# A nanobody against an ATPase, substitution by substitution

The target, an ATPase or one domain of it: MATTTKNRFYDYVQENLNKYVEVHSYFSSCPLYGEIIEADSLSITLCSRYIDESNPTLNETYTLYLPLSSIISIRTL

The starting nanobody, numbered sequentially along its chain: QWQLVESGGGLVQAGGSLRLSCTASGFTVSSNAMAWYRQTAGNEREWVASINSGGITDYAKSVKGRFTISRDNAKNTVYLQMNSLKPEDTAVYYCATSDSDVLYDEERLYWGQGTPVTVSS

This is the structural model for those sequences.
Amino acid sequence: MATTTKNRFYDYVQENLNKYVEVHSYFSSCPLYGEIIEADSLSITLCSRYIDESNPTLNETYTLYLPLSSIISIRTL
Amino acid sequence: QWQLVESGGGLVQAGGSLRLSCTASGFTVSSNAMAWYRQTAGNEREWVASINSGGITDYAKSVKGRFTISRDNAKNTVYLQMNSLKPEDTAVYYCATSDSDVLYDEERLYWGQGTPVTVSS
């Protein structure tokens, strides 16, 4: 069995992969939203989607890389 | 065993000041995210202020400019200086910490017992 990293934030993110989260970051005045799709011991990757119901050709997928040091709080939705 | 003990709460007139203290044991306050929350009767706990391991602070909009979070690493203690207090600041104030530098969902945080603050008009 491979030895897992003891980084507690990494453990939290692994437990909540593919869940939609609200993140507060020191570098943004607004909350950030997305699904956690990747993480390592230094950062997480959020994937969020813009859906335009009136014109689906405007639908977009965004990825956001957040360094651990930029994150104040994170909660699952 | 991680413990947080708040002190410094009490009764104060509107416009007055109080300084809350939160002394930690079992871990070092400079290694983890530390935060103050507050709770009024019948409501959920509200985040007030936080300080990370690097000393970076942030505040809820309702307290920014009036409250200051700080830390004394030698005493393993985090403070909340509350100035220009308003009756709306009346609450039980809680110190909280995470097991990392990020504040998770409330049920994953470690909490103190709370210290009540009453601001009379």

Every structure and binding effect described here was predicted by computer, and none was measured.

## CDR2, CDR3 and their target partners

Step 1 made p.Asn52Gly and p.Asp99Thr in the starting nanobody. Asn52, in CDR2, had rested against target Tyr26, and Asp99, in CDR3, against target Arg8. The variant ranked far worse, so the starting design remained the current lead. No reliable bound structure emerged, which left the part played by each substitution unknown.

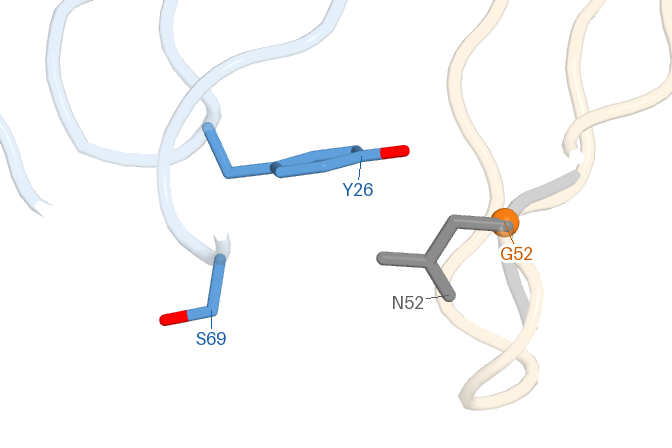
The p.Asn52Gly variant is overlaid on the earlier pose near target Tyr26 and Ser69, with the old side chain gray, the new residue orange and the target blue. Each close-up shows one of several predicted models, with close polar atoms joined by dashes; the text follows the consensus of the predictions, so the two can differ.

Step 2 paired p.Thr57Val with p.Asp105Tyr. Thr57, in CDR2, had only grazed target Tyr26. Asp105, in CDR3, had lain against target Arg75 and hydrogen-bonded to target Tyr12 and the backbones of Ile74 and Thr76. This pair came out far behind in the prediction, with an uncertain placement. A bulky ring may have been a poor fit for the polar site around Asp105.

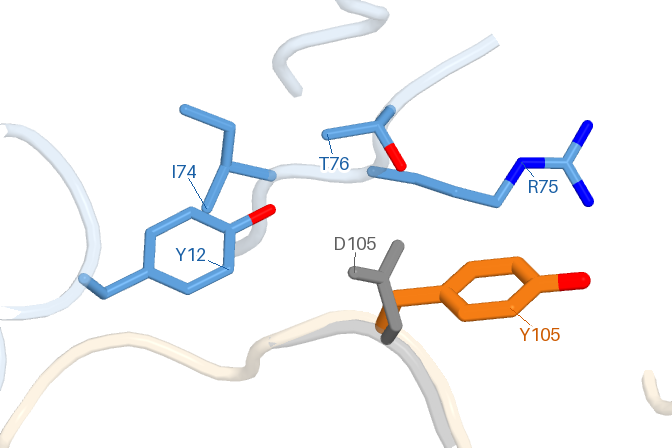
The p.Asp105Tyr substitution is shown with target Tyr12, Ile74, Arg75 and Thr76.

Step 3 changed CDR3 with p.Tyr104Leu and p.Arg108Met. Tyr104 had pressed against the target's helical Phe9 and Tyr12 and hydrogen-bonded to the Phe9 backbone. Arg108 had touched target Tyr12 and formed a salt bridge with target Glu15. Predicted binding was much weaker than the current lead's. The new contacts were unresolved, but neither replacement side chain could have supplied those polar interactions.

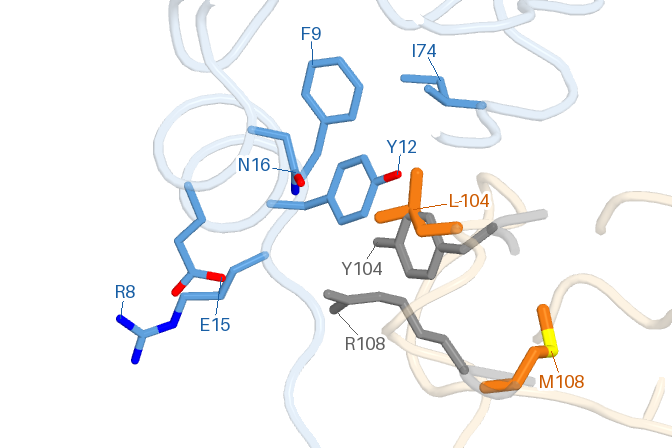
The p.Tyr104Leu and p.Arg108Met substitutions appear beside target Phe9, Tyr12 and Glu15.

In step 4, p.Thr57Ile altered the light contact with target Tyr26, and p.Tyr104Trp enlarged the ring lying on target Phe9 and Tyr12. The variant ranked worse than the current lead and could not be placed with confidence. Tryptophan's aromatic surface may explain why the loss was smaller than with leucine, although the accompanying substitutions differed.

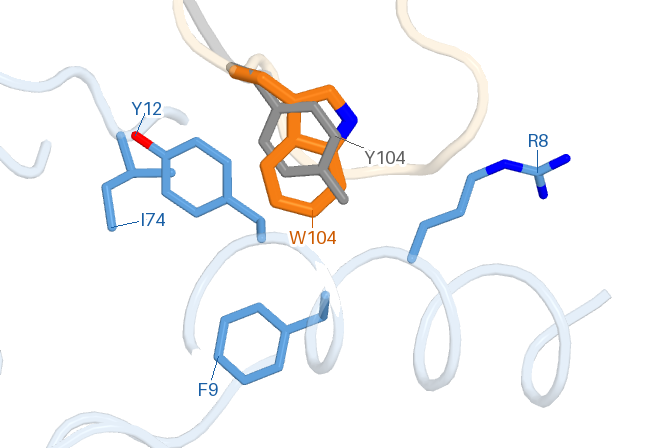
The p.Tyr104Trp substitution is shown among target Arg8, Phe9, Tyr12 and Ile74.

Step 5 combined p.Asp99Pro and p.Asp101Ala in CDR3. Asp99 had leaned on target Arg8, while Asp101 had scarcely reached target Ile71. The prediction put this variant far behind, without a dependable pose. Proline restricts the backbone and might have bent the loop, though the loss of negative charge could also have mattered.

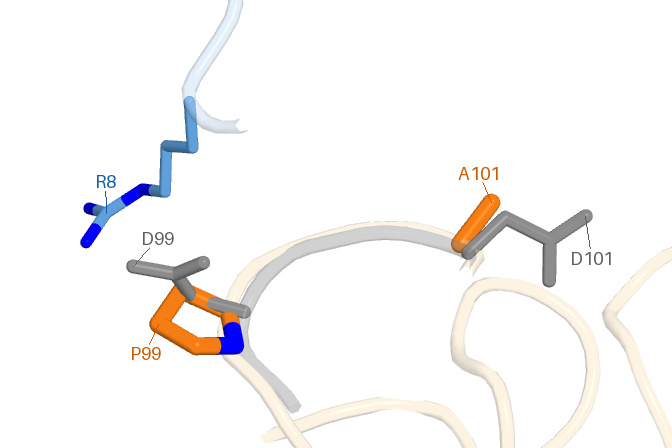
The p.Asp99Pro and p.Asp101Ala variant is overlaid on the earlier pose near target Arg8.

Step 6 introduced p.Asn52Tyr, at the contact with target Tyr26, and p.Tyr104Glu, at the contact with target Phe9 and Tyr12. It ranked far worse, and its binding geometry was unclear. Putting a carboxylate against aromatic rings was plausibly costly, since a charged group sheds its water reluctantly.

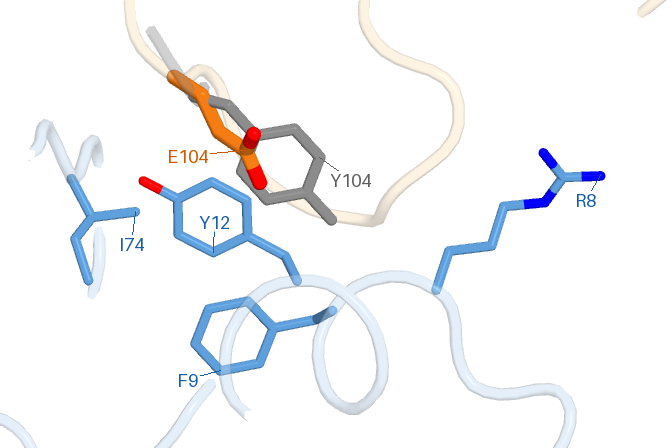
The p.Tyr104Glu variant is overlaid on the earlier pose with target Arg8, Phe9, Tyr12 and Ile74.

## Around the target's Phe9 helix and Tyr26 loop

Step 7 made p.Ser100Asp alone, at a CDR3 residue that had rested on target Phe9. The variant came out ahead in the prediction and became the current lead. Asp100 only brushed target Arg8 and Phe9, but contacts shifted elsewhere. In the nanobody framework, Glu44 gained a salt bridge to target Arg75, and Trp47 settled against target His24 and Ile72. Meanwhile, nanobody Val102 lost its packing with target Phe9 and Ser73. The benefit may have come from this reseating, perhaps helped by a negative charge near target Arg8.

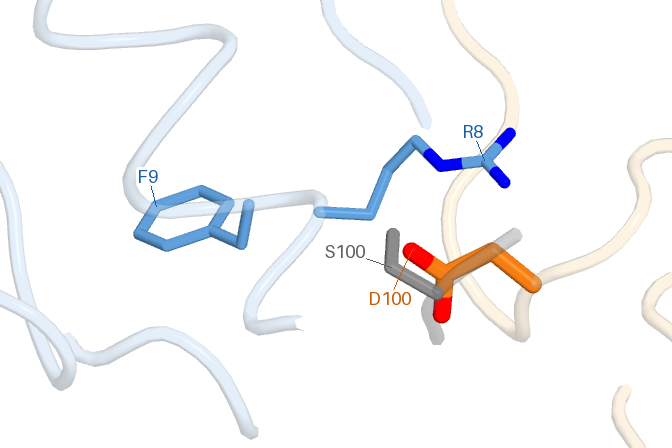
The p.Ser100Asp substitution is shown beside target Arg8 and Phe9.

Step 8 tried p.Tyr104Phe with p.Arg108Trp. In the current lead, Tyr104 had touched target Arg8, Phe9, Tyr12 and Ile74 and bonded to the Phe9 backbone, while Arg108 had met target Tyr12 and Glu15. The pair was predicted to bind much more weakly, and no trustworthy complex resulted. The missing tyrosine hydroxyl was one possible cause, and the bulk of Trp108 another.

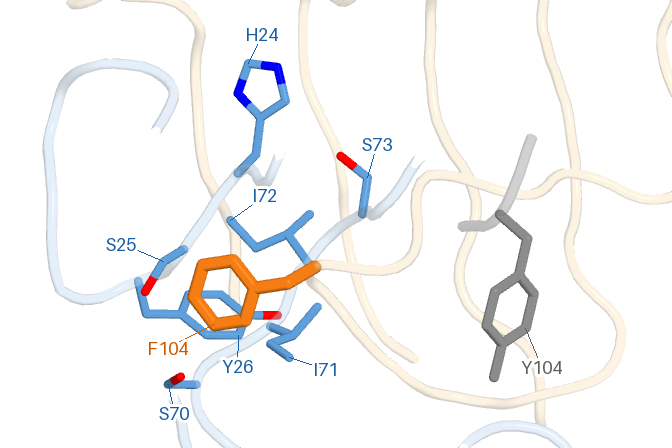
The p.Tyr104Phe variant is overlaid on the earlier pose, with target His24, Tyr26, Ile71 and Ile72 among the residues drawn.

Step 9 made p.Ile56Arg and p.Thr57Ser in CDR2, where Ile56 had lain against target Tyr26 and Thr57 had skimmed it. This variant ranked better, and both substitutions were carried forward. Arg56 still lay against the ring, and Ser57 still touched it lightly. Arginine's flat, charged end can interact favorably with aromatic rings, but the unchanged contacts did not explain the gain or assign it to either substitution.

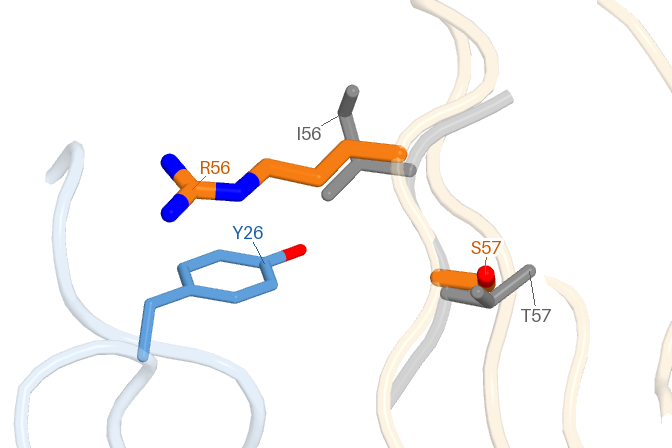
The p.Ile56Arg and p.Thr57Ser substitutions appear beside target Tyr26.

## Between the target's helix and strand

Step 10 tested p.Tyr104Val alone, replacing the ring that had sat among target Arg8, Phe9, Tyr12 and Ile74. It fell far behind the current lead in the prediction. Val104 kept target Phe9 and Tyr12 as neighbors but lost Arg8, Ile74 and the backbone hydrogen bond. Nanobody Asp100 and Val102 picked up contacts with target Phe9, while Trp47 left target His24 and Ile72. The likely reason was that valine lacked both the reach to span helix and strand and a hydroxyl to bond with.

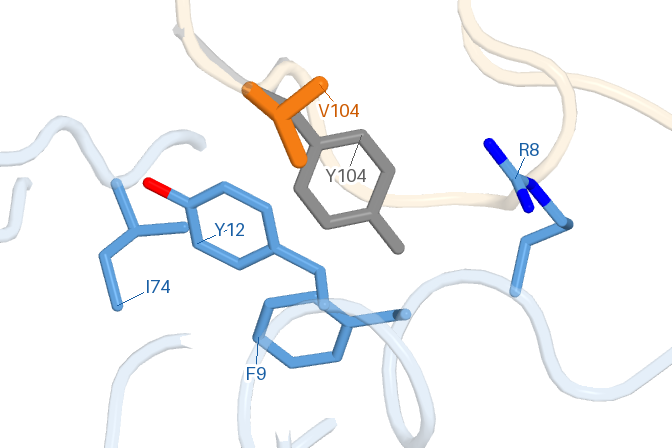
The p.Tyr104Val substitution is shown among target Arg8, Phe9, Tyr12 and Ile74.

Step 11 combined p.Asn52Arg and p.Asp105Ser. By then Asn52 had a hydrogen bond to target Tyr26, and Asp105 still engaged target Tyr12, Ile74, Arg75 and Thr76. The variant ranked far worse. Yet Ser105 kept the hydrogen bonds, losing only the packing against Tyr12, and Arg52 held Tyr26 while adding a bond to the target's Ile71 backbone. Nanobody Val102 lost its contact with Ile71. These modest changes hardly explained so large a drop, though the missing negative charge near target Arg75 may have contributed.

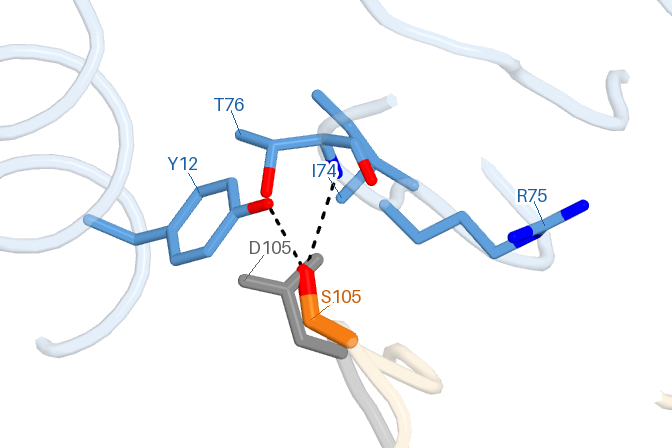
The p.Asp105Ser substitution is shown with target Tyr12, Ile74, Arg75 and Thr76.

Step 12 made only p.Asp105Ile, at the residue that had linked target Tyr12 to the strand from Ile74 to Thr76. Binding was predicted to be much weaker, and the pose was unreliable. Here the loss belonged to position 105 alone, probably because a branched hydrocarbon could not replace a carboxylate among polar partners.

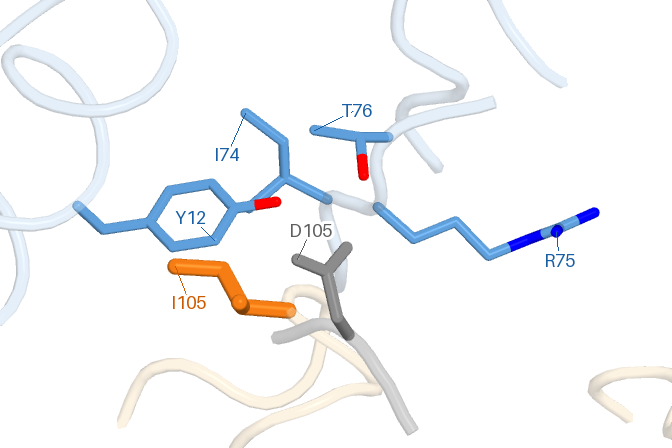
The p.Asp105Ile variant is overlaid on the earlier pose with target Tyr12, Ile74, Arg75 and Thr76.

Step 13 joined p.Asp58Glu to p.Tyr104Arg. Asp58, in CDR2, had touched target Tyr26 and Ile72, and Tyr104 had spanned the target's helix and Ile74. The pair came out far behind in the prediction, with no settled placement. Arg104 might have been repelled by target Arg8, but the effect of the longer Glu58 could not be separated out.

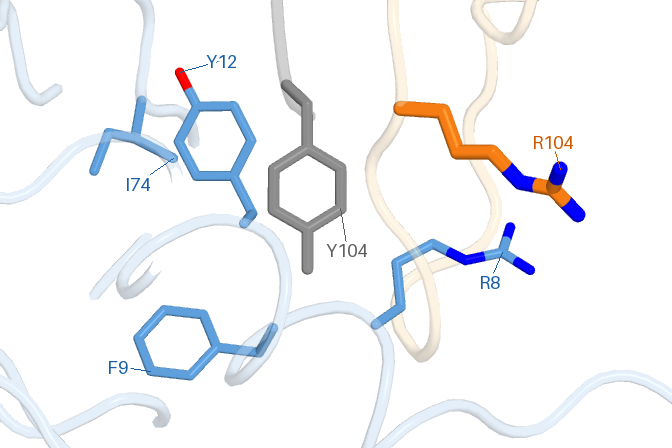
The p.Tyr104Arg variant is overlaid on the earlier pose with target Arg8, Phe9, Tyr12 and Ile74.

Step 14 made p.Asp100Ser and p.Asp105Glu. Asp100 had lightly touched target Arg8 and Phe9, and Asp105 had bonded to target Tyr12 and the strand. The variant ranked worse than the current lead. Glu105 retained target Tyr12 and Arg75 but lost the bonds to Ile74 and Thr76, and Ser100 met target Thr5. Nanobody Trp47 lost its target contacts and Tyr104 left target Arg8, while Val102 gained target Phe9 and Ile74. Glutamate may have been too long for the site, although undoing step 7 could also account for the decline.

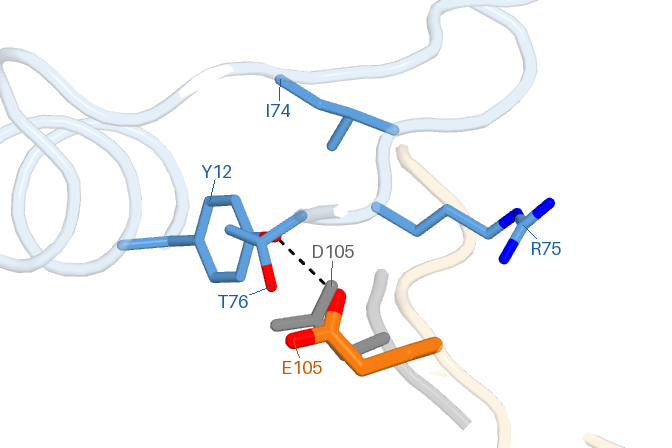
The p.Asp105Glu substitution appears with target Tyr12, Ile74, Arg75 and Thr76.

## Around target Arg8, Tyr12 and Ile72

Step 15 brought p.Ala33Ile and p.Arg108Asp. Ala33, in CDR1, had made no consistent contact, whereas Arg108 had touched target Tyr12 and paired with target Glu15. Predicted to bind more tightly, the variant became the current lead. Asp108 formed a salt bridge with target Arg8 in place of the old contacts, and Ile33 just reached target Tyr26 and Ile72. The helix offered charges of both signs, and Arg8 may have been the better partner, but the extra bulk of Ile33 could have helped too.

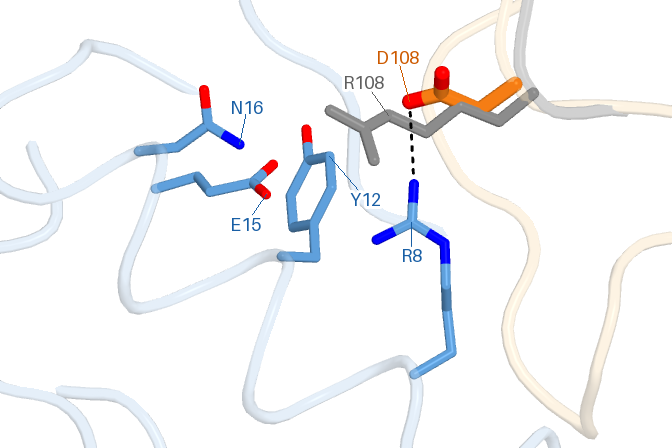
The p.Arg108Asp substitution is shown with target Arg8, Tyr12, Glu15 and Asn16.

Step 16 made p.Asp99Asn, at a residue that by then also formed a salt bridge with target Arg8. The ranking was essentially unchanged, and the current lead kept Asp99. Asn99 barely reached Arg8, suggesting that this salt bridge added little, perhaps because nanobody Asp108 already supplied a countercharge.

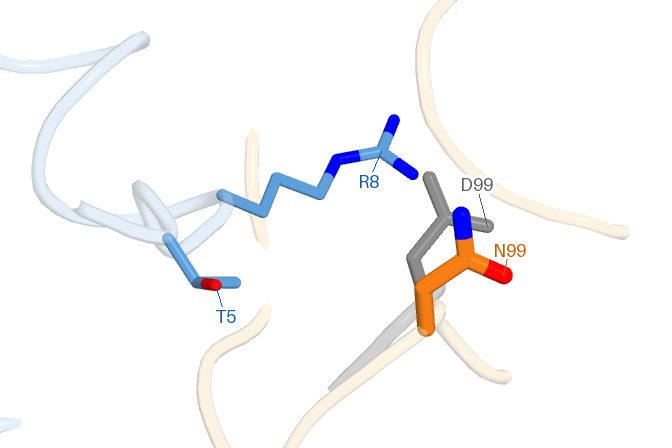
The p.Asp99Asn substitution is shown near target Thr5 and Arg8.

Step 17 paired p.Asn52Gln with p.Asp105Ala. Asn52 had hydrogen-bonded to target Tyr26, while Asp105 had bonded to target Tyr12 and Thr76 and rested against Tyr12 and Arg75. This variant ranked far worse and gave no dependable structure. Alanine's inability to make side-chain hydrogen bonds was a likely contributor, though the longer Gln52 may have added to the loss.

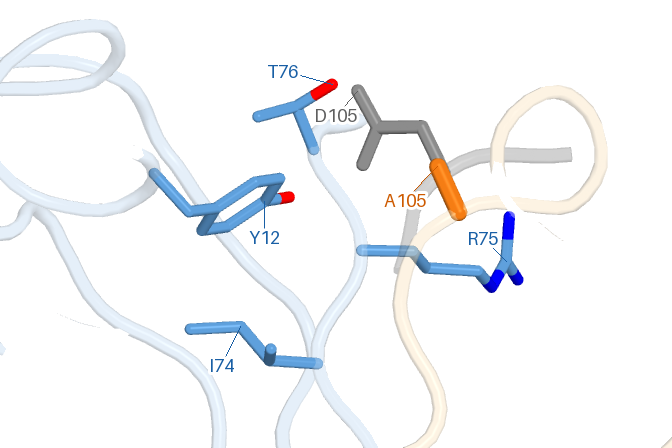
The p.Asp105Ala substitution appears with target Tyr12, Ile74, Arg75 and Thr76.

Step 18 combined p.Ser50Met and p.Asp105Gln. Ser50, in CDR2, had grazed target Ile72, and Asp105 had held target Tyr12, Arg75 and Thr76. The prediction placed the variant far behind the current lead and left its contacts uncertain. Glutamine, longer than aspartate and uncharged, may have fitted poorly, or methionine may have crowded target Ile72.

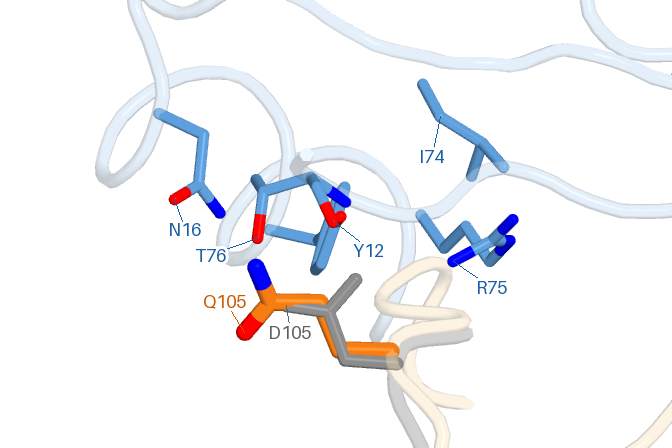
The p.Asp105Gln variant is overlaid on the earlier pose with target Tyr12, Asn16, Ile74, Arg75 and Thr76.

## The whole interface

The best design came from step 15 and carried p.Ala33Ile, p.Ile56Arg, p.Thr57Ser, p.Ser100Asp and p.Arg108Asp. It ranked far better than the start, and its interface was predicted with confidence.

Its sequence: QWQLVESGGGLVQAGGSLRLSCTASGFTVSSNIMAWYRQTAGNEREWVASINSGGRSDYAKSVKGRFTISRDNAKNTVYLQMNSLKPEDTAVYYCATSDDDVLYDEEDLYWGQGTPVTVSS

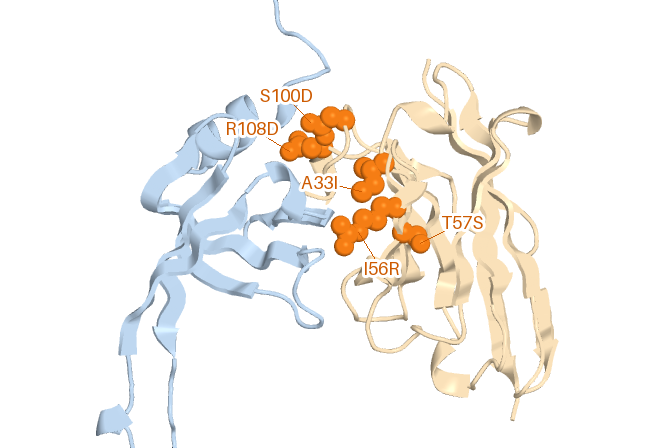
The final complex is shown with the target pale blue, the nanobody pale orange and the side chains that differ from the start as orange spheres.

The predictions favored a CDR3 that joined the target's helix to its strand. Nanobody Leu103 paired through its backbone with target Ile72 and Ile74, and Val102 rested on target Ile71. Position 104 did best as tyrosine, with a ring to pack and a hydroxyl available for bonding. Position 105 did best as aspartate, a short acid near target Tyr12, Arg75 and Thr76.

Around that core, the predictions favored Asp100, Asp108 together with Ile33, and Arg56 together with Ser57, while position 99 accepted aspartate or asparagine. Nanobody Asn52, Arg56 and Asp58 surrounded target Tyr26, and framework Glu44 and Trp47 extended the interface with a salt bridge and aromatic packing.

What the predictions most clearly disfavored was an aliphatic side chain at nanobody position 104 or 105, since valine at the first and isoleucine at the second each caused a large loss alone. Every other replacement at those positions or at Asn52, and proline at 99, also ranked worse, though always alongside another substitution.